# Editing a minibinder against NADH-cytochrome b5 reductase 2

The target is the FAD-binding FR-type domain of NADH-cytochrome b5 reductase 2 from Aspergillus niger.

Target sequence: QGWFDLKLSEIEVLNHNTKRLRFEFEDKEALSGLQVASALLTKFKPADAKAVIRPYTPTSDEETPGYIDLVVKVYPNGPMSEHLHSMNVGQRLDFKGPIVKYPWE

Starting binder sequence: SYRDELKELFKNKEYKKAKKLLRKKLPKKLYKRFDEAYDAGIKLIEEEAPDIPKQGESLAREMVDLFEIIIEKLKR

Backbone model:
């Protein structure tokens, strides 16, 4: 409940184990509320296993409409980081957030 | 190291100790705001990810990264 999915639209390989992944919203104008949050949960469900849920902090800020960016280093035995590095443009990932309601100043 | 200590605390679910260590990076006037964000974040992670109690090192690393970014946002 409260999960929403975003589509992977860009992959930038930063080095041998790190990628920037851009996830885009269907409605580019519906984004201001999500950009207040500093972190989100990500989820995927393998066919024969329990869902993998992990927190990630977008590198995009609250002034960036239309998408969120994740910078992801892949780790051994990191099932979400491995999943994220295996994704292709066009695939979708479930997000929930914000984890933190009050990115205060 | 500071980050290694935090990772160990998260792996052992010593969330109160981790909170105190993290908030030392902030002026005391921001402790209440950090504590509220931290407690909400921990609660949401534990409620949504009940099946990751033994994901140890990778989860702990992600939690350290998460809360360090929250600290930097609060400073601004």

None of these binders has been made or tested, so every structure and outcome is a computed prediction.

## Round 1: L to A at position 66

Does this variant gain or lose affinity compared with the starting design?

It loses predicted affinity, so the start remains the current lead. In binder helix 4, L66 rests against target A39 and P55, while the alanine variant has no reliable modelled placement. In this particular design, the leucine's hydrophobic contacts may be needed to seat the binder.

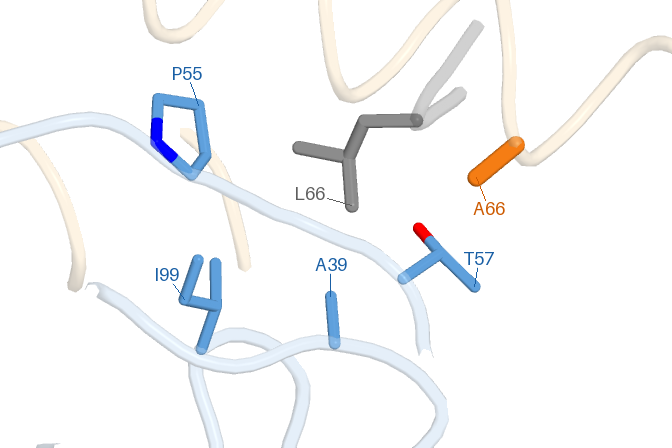
L to A at position 66, overlaid on the earlier pose, with the old side chain gray, the new one orange and target A39, P55, T57 and I99 blue. Throughout, dashed lines are the polar contacts of just the one model drawn; the text counts only contacts that most of the models share.

## Round 2: S to I at position 58

Is this variant likely to gain or lose affinity?

It is predicted to lose a great deal, and the edit is dropped. Binder S58, in helix 4, only grazes target R54, N77 and G78. With isoleucine, the binder cannot be placed with confidence. A branched, nonpolar side chain probably fits poorly beside this polar patch.

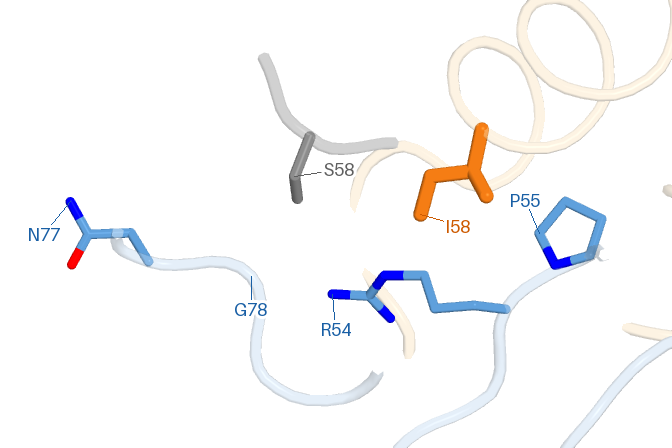
S to I at position 58, overlaid on the earlier pose, near target R54, N77 and G78.

## Round 3: A to V at position 49

Should this count as a gain-of-binding variant?

Yes, the predicted gain is large, and it becomes the current lead. From a binder loop, A49 scarcely reaches I53 on a target strand, whereas valine packs against it. The added hydrophobic contact plausibly explains the gain, which comes even though binder R33 leaves target W104.

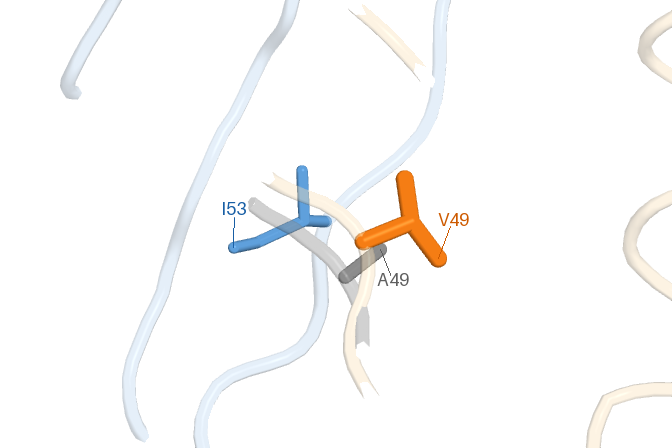
A to V at position 49, beside target I53.

## Round 4: I to Y at position 45

Does this edit improve, impair or maintain binding?

It severely impairs predicted binding, so I45 stays. That isoleucine, in binder helix 3, lies against target P55, and the tyrosine variant finds no dependable pose. The long aromatic side chain is probably too big for the space over the proline.

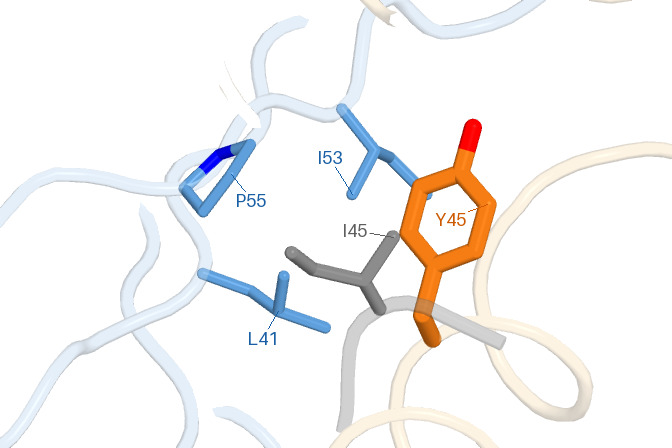
I to Y at position 45, with target L41, I53 and P55.

## Round 5: Q to W at position 55

If you were to order this variant, should you expect better or worse binding than the current lead?

Expect much worse binding; the edit is set aside. Binder loop residue Q55 hydrogen-bonds to target R54, and with tryptophan the binder's placement becomes uncertain. Tryptophan is bulky and has no side-chain oxygen to accept a bond from arginine, either of which could be responsible.

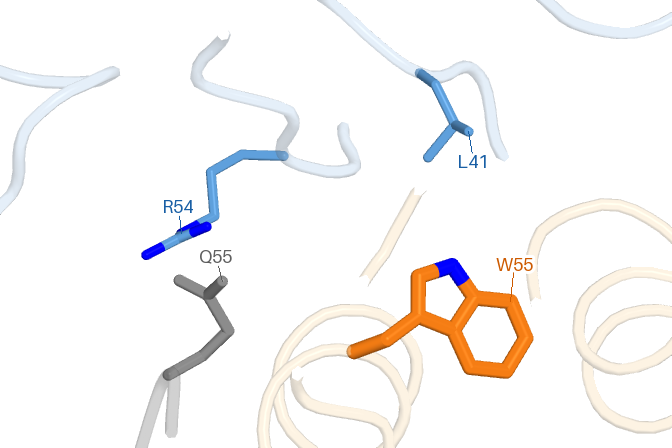
Q to W at position 55, overlaid on the earlier pose, with target L41 and R54.

## Round 6: I to L at position 45

Gain, loss or no change from this edit?

Essentially no change is predicted, and the current lead keeps I45. Both side chains sit against target P55. Elsewhere, contacts are traded: binder E62 gains a hydrogen bond to target Y56, for example, while binder S58 loses its bond to target R54. Together with the tyrosine result, this suggests that position 45 needs a medium-sized aliphatic residue, with some freedom in branching.

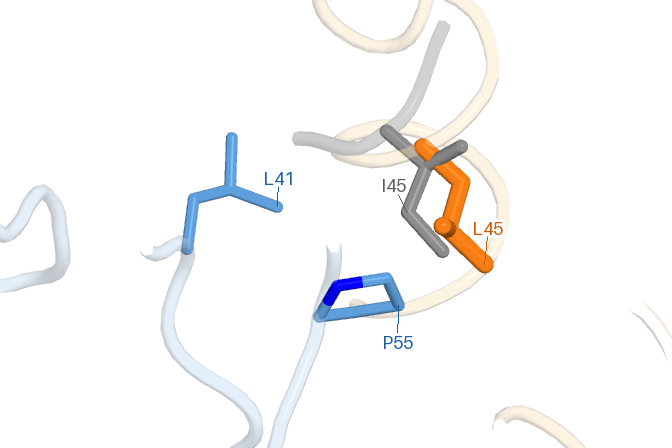
I to L at position 45, with target L41 and P55.

## Round 7: L to K at position 44

Does this variant gain or lose affinity relative to the current lead?

It loses modelled affinity and is not kept. In binder helix 3, L44 covers target L40, L41 and G97, while lysine lies against target I99 instead. New contacts elsewhere, including binder L74 with target Y102, do not make up the difference. A charged side chain seems a poor match for this largely nonpolar patch.

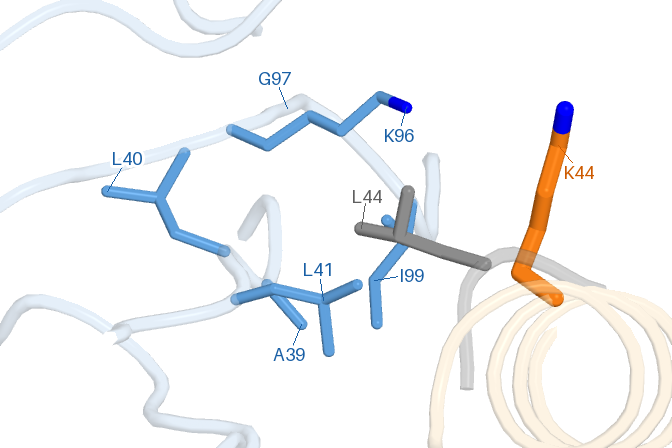
L to K at position 44, with target L40, L41, G97 and I99.

## Round 8: I to H at position 70

Is affinity likely to rise or fall with this edit?

Likely neither: predicted affinity holds, and I70 stays. The isoleucine, in binder helix 4, touches target A37 and T57, whereas histidine meets target S38. The binder also gains backbone hydrogen bonds to target S38 and T57 while giving up some packing elsewhere, so the changes may roughly cancel.

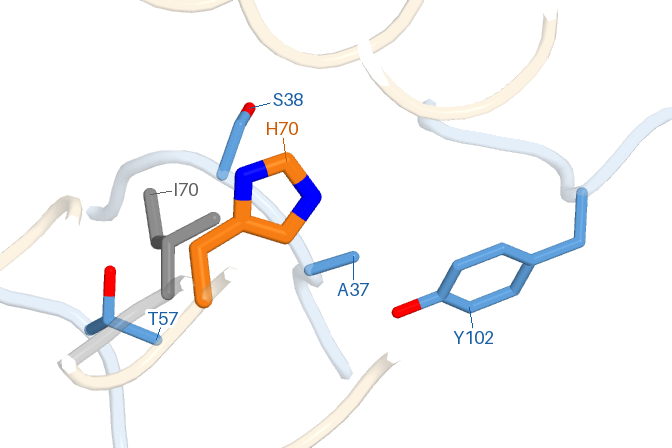
I to H at position 70, with target A37, S38 and T57.

## Round 9: R to L at position 3

Is this a gain-of-binding variant?

No, predicted binding falls sharply, and R3 is retained. This arginine in binder helix 1 only brushes target Y75, and leucine makes no lasting contact with the target. Binder I69 picks up a contact with target T59, but these small changes do not explain so large a loss.

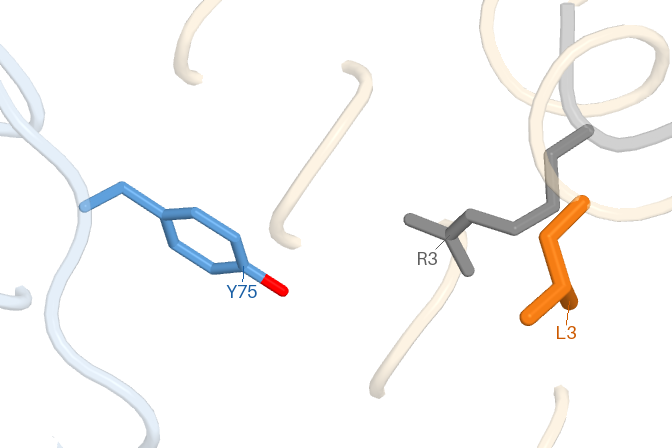
R to L at position 3, with target Y75.

## Round 10: I to W at position 70

Would you estimate that this edit improves, impairs or maintains binding?

It greatly impairs computed binding and is discarded. Binder I70 contacts target A37 and T57. Tryptophan spreads over target S38, A39 and T57 and hydrogen-bonds to T57 and the S38 backbone, while binder K73 loses touch with target A37. The richer contacts do not account for the loss. Since histidine is tolerated, the larger ring system may strain the fit.

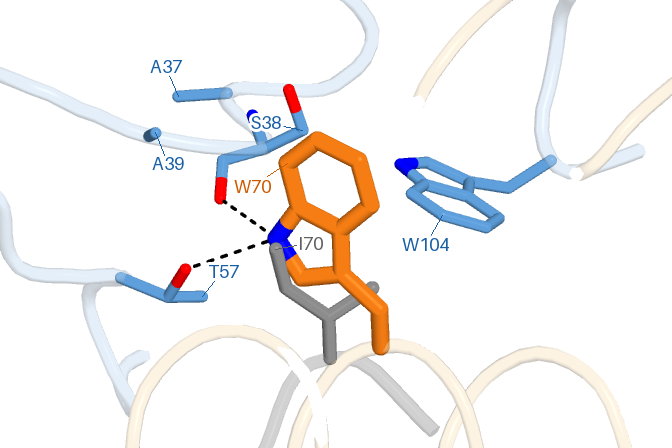
I to W at position 70, with target A37, S38, A39 and T57.

## Round 11: L to F at position 66

As a candidate to order, does this variant look better or worse than the current lead?

Worse; predicted binding drops, and the current lead stands. Binder L66 lies against target A39, P55, Y56 and T57. Phenylalanine keeps those partners, reaches target I99 and adds a backbone hydrogen bond to T57. However, binder L59, D65 and K73 lose their packing against target P55, Y75 and A37, respectively. The ring may be wedging other parts of helix 4 away from the surface.

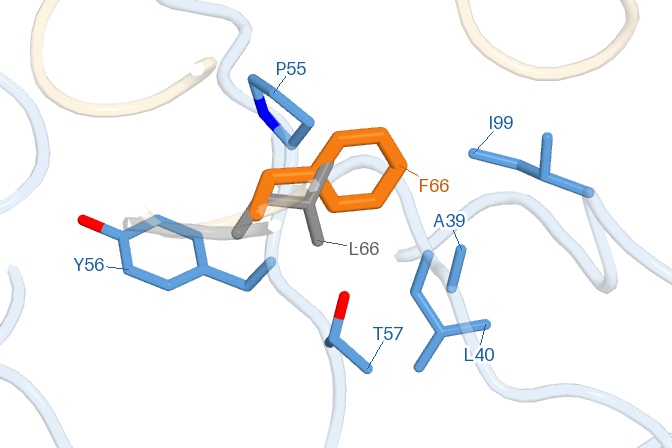
L to F at position 66, with target A39, P55, Y56, T57 and I99.

## Round 12: R to F at position 3

Does this edit bring a gain, a loss or no change?

It brings a large predicted loss, so R3 stays. Phenylalanine does not hold the arginine's faint contact with target Y75, and binder K73 loses its salt bridge to target E62. Both nonpolar replacements fare badly, which suggests a role for the arginine's charge or polarity, though its direct contacts do not establish one.

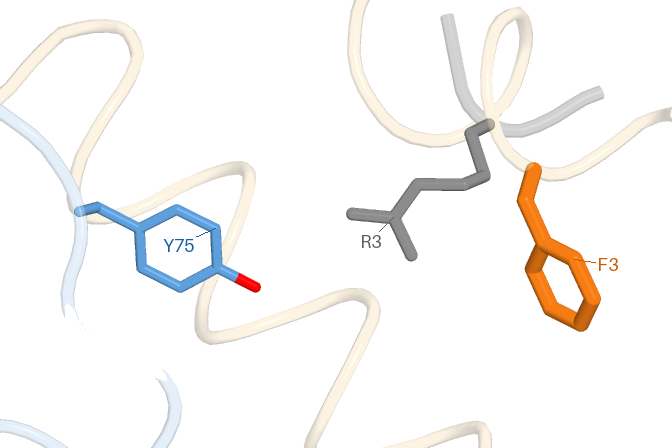
R to F at position 3, with target Y75.

## Round 13: E to K at position 48

Compared with the current lead, does this variant gain or lose affinity?

It loses heavily in predicted affinity and is dropped. In binder helix 3, E48 nestles against target W3, L41 and K96 and forms a salt bridge with K96. The lysine variant yields no trustworthy pose. Reversing the charge probably turns that attraction into repulsion.

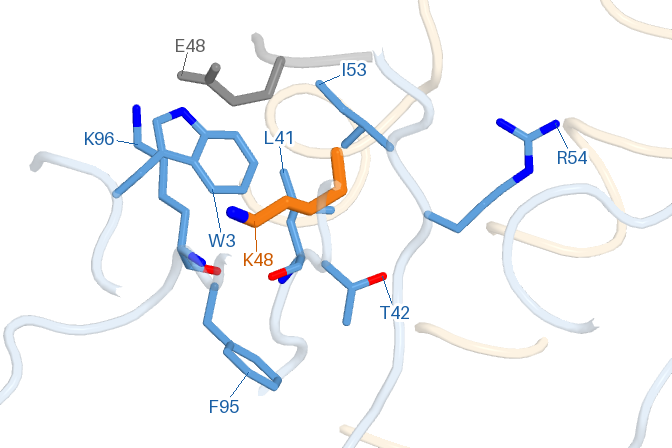
E to K at position 48, overlaid on the earlier pose, with target W3, L41 and K96.

## Round 14: E to D at position 62

Is this variant more likely to gain affinity or to lose it?

It is predicted to gain affinity and becomes the current lead, carrying V49 with it. At this site in binder helix 4, both glutamate and aspartate pack against target R54 and form a salt bridge with it. Binder R61 loses a hydrogen bond to the backbone of target P76, so the contacts offer no clear reason for the gain. Perhaps the shorter, less flexible acid holds the same pairing at a lower cost in motion.

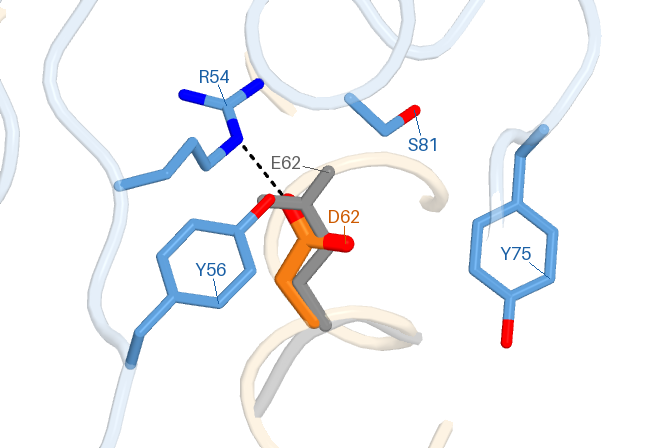
E to D at binder position 62, with target R54, Y56 and Y75.

## Round 15: L to A at position 66

With binder V49 and D62 in place, should this count as a gain-of-binding edit?

Yes, predicted binding improves, and A66 joins the current lead. Leucine contacts target A39, P55, Y56 and T57, while alanine keeps P55 and Y56 and makes a backbone hydrogen bond to T57. Binder I69 now reaches target T59, and binder K73 bonds to the backbone of target S60.

The smaller side chain may let helix 4 settle closer, consistent with the setback from phenylalanine. The same edit hurts in round 1, so its effect appears to depend on V49, D62 or both.

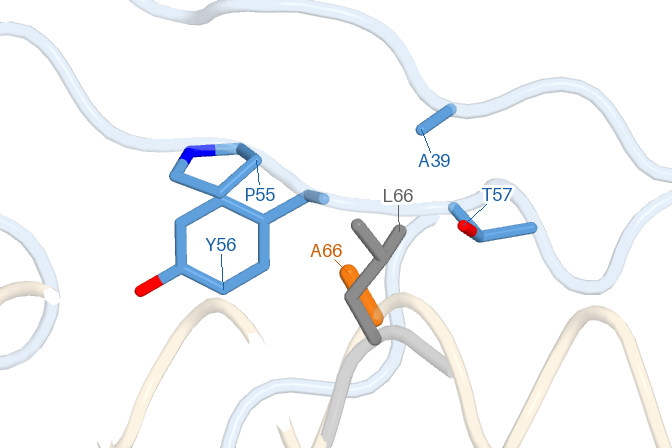
L to A at position 66, with target A39, P55, Y56 and T57.

## Round 16: Q to E at position 55

Is binding improved, impaired or maintained by this edit?

It is predicted to be maintained, and the current lead keeps Q55. The glutamine's hydrogen bond to target R54 becomes a salt bridge with glutamate. Unlike tryptophan, both offer the arginine an oxygen. The extra charge may add little because binder D62 already pairs with that arginine.

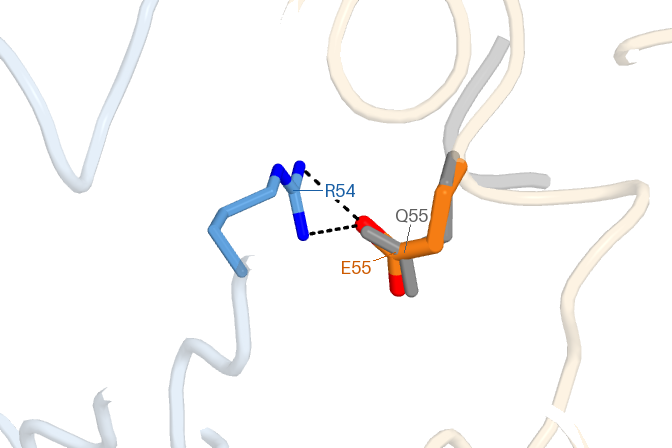
Q to E at position 55, beside target R54.

## Round 17: L to I at position 44

Would ordering this variant get you a better or worse binder than the current lead?

Neither; expected binding is about the same, so L44 stays. Leucine here touches target L41, K96 and G97, while isoleucine touches L41, G97 and P98. Both cover target L41, as lysine does not, which suggests that this hydrophobic contact matters more than exact shape.

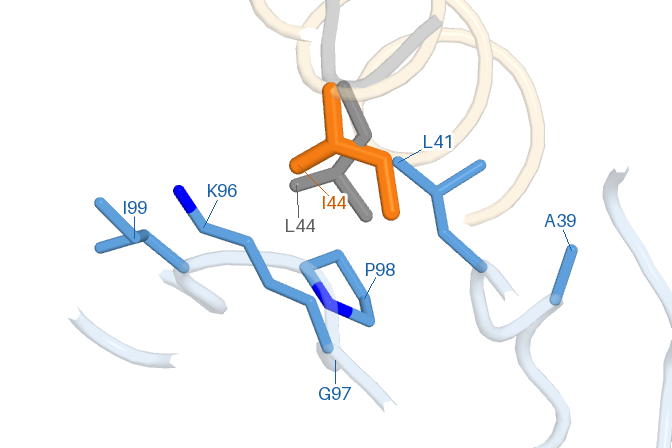
L to I at position 44, with target L41, K96, G97 and P98.

## Round 18: I to T at position 69

Gain, loss or no change from threonine here?

The prediction is about unchanged, and I69 is retained. In binder helix 4, isoleucine spans target T57 and T59, while threonine meets only T57. A smaller, more polar branched residue seems adequate against this polar loop, and the contact with target T59 appears dispensable.

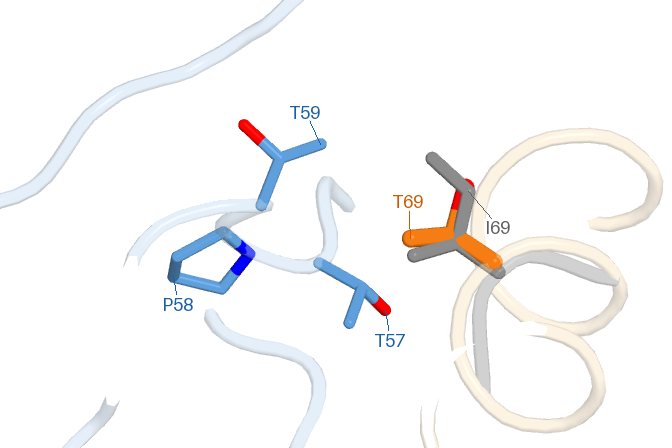
I to T at position 69, with target T57, P58 and T59.

## Round 19: V to L at position 49

Does this variant gain or lose affinity against the current lead?

It suffers a large loss of predicted affinity, so V49 stays. Valine fits against target I53, but the leucine variant has no convincing docked position. With alanine apparently too short and leucine probably too long or unsuitably branched, this loop site seems to demand a close match in shape.

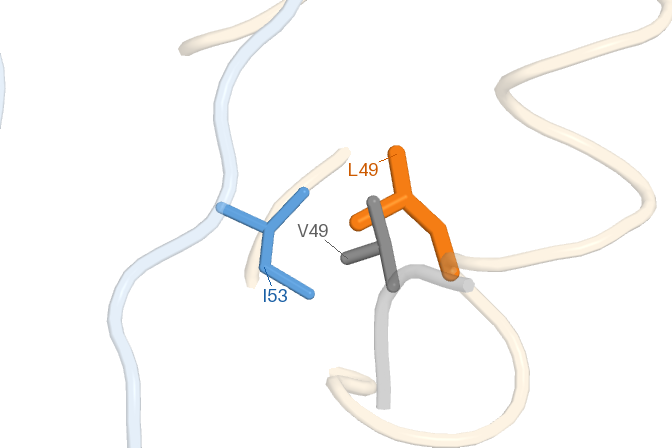
V to L at position 49, beside target I53.

## The resulting design

The best design overall combines A to V at position 49, E to D at position 62 and L to A at position 66. It is predicted to bind far better than the start, and its interface is modelled with confidence.

Final binder sequence: SYRDELKELFKNKEYKKAKKLLRKKLPKKLYKRFDEAYDAGIKLIEEEVPDIPKQGESLARDMVDAFEIIIEKLKR

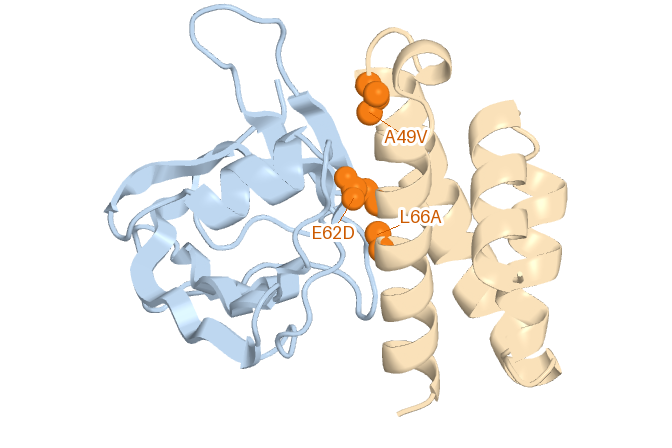
The whole final complex, with the target pale blue, the binder pale orange and the side chains that differ from the start as orange spheres.

## What this target wants from a binder

Along binder helix 3 and the following loop, the predictions favor modest aliphatic side chains: leucine or isoleucine at 44 and 45 against target L41 and P55, and valine at 49 against target I53. They also favor glutamate at 48 opposite target K96. Around target R54, they prefer oxygen-bearing partners: glutamine or glutamate at 55, serine at 58 and aspartate at 62.

Further along helix 4, alanine is favored at 66 over target P55 and Y56 once binder V49 and D62 are present. Binder I69, I70 and K73 extend the interface along the target's loops, with threonine tolerated at 69 and histidine at 70.

The predictions argue against the bulky aromatics tried at 45, 55, 66 and 70, lysine at 44 or 48, leucine at 49 and isoleucine at 58. They also favor keeping binder R3 over a hydrophobic replacement, even though it makes so little contact with the target.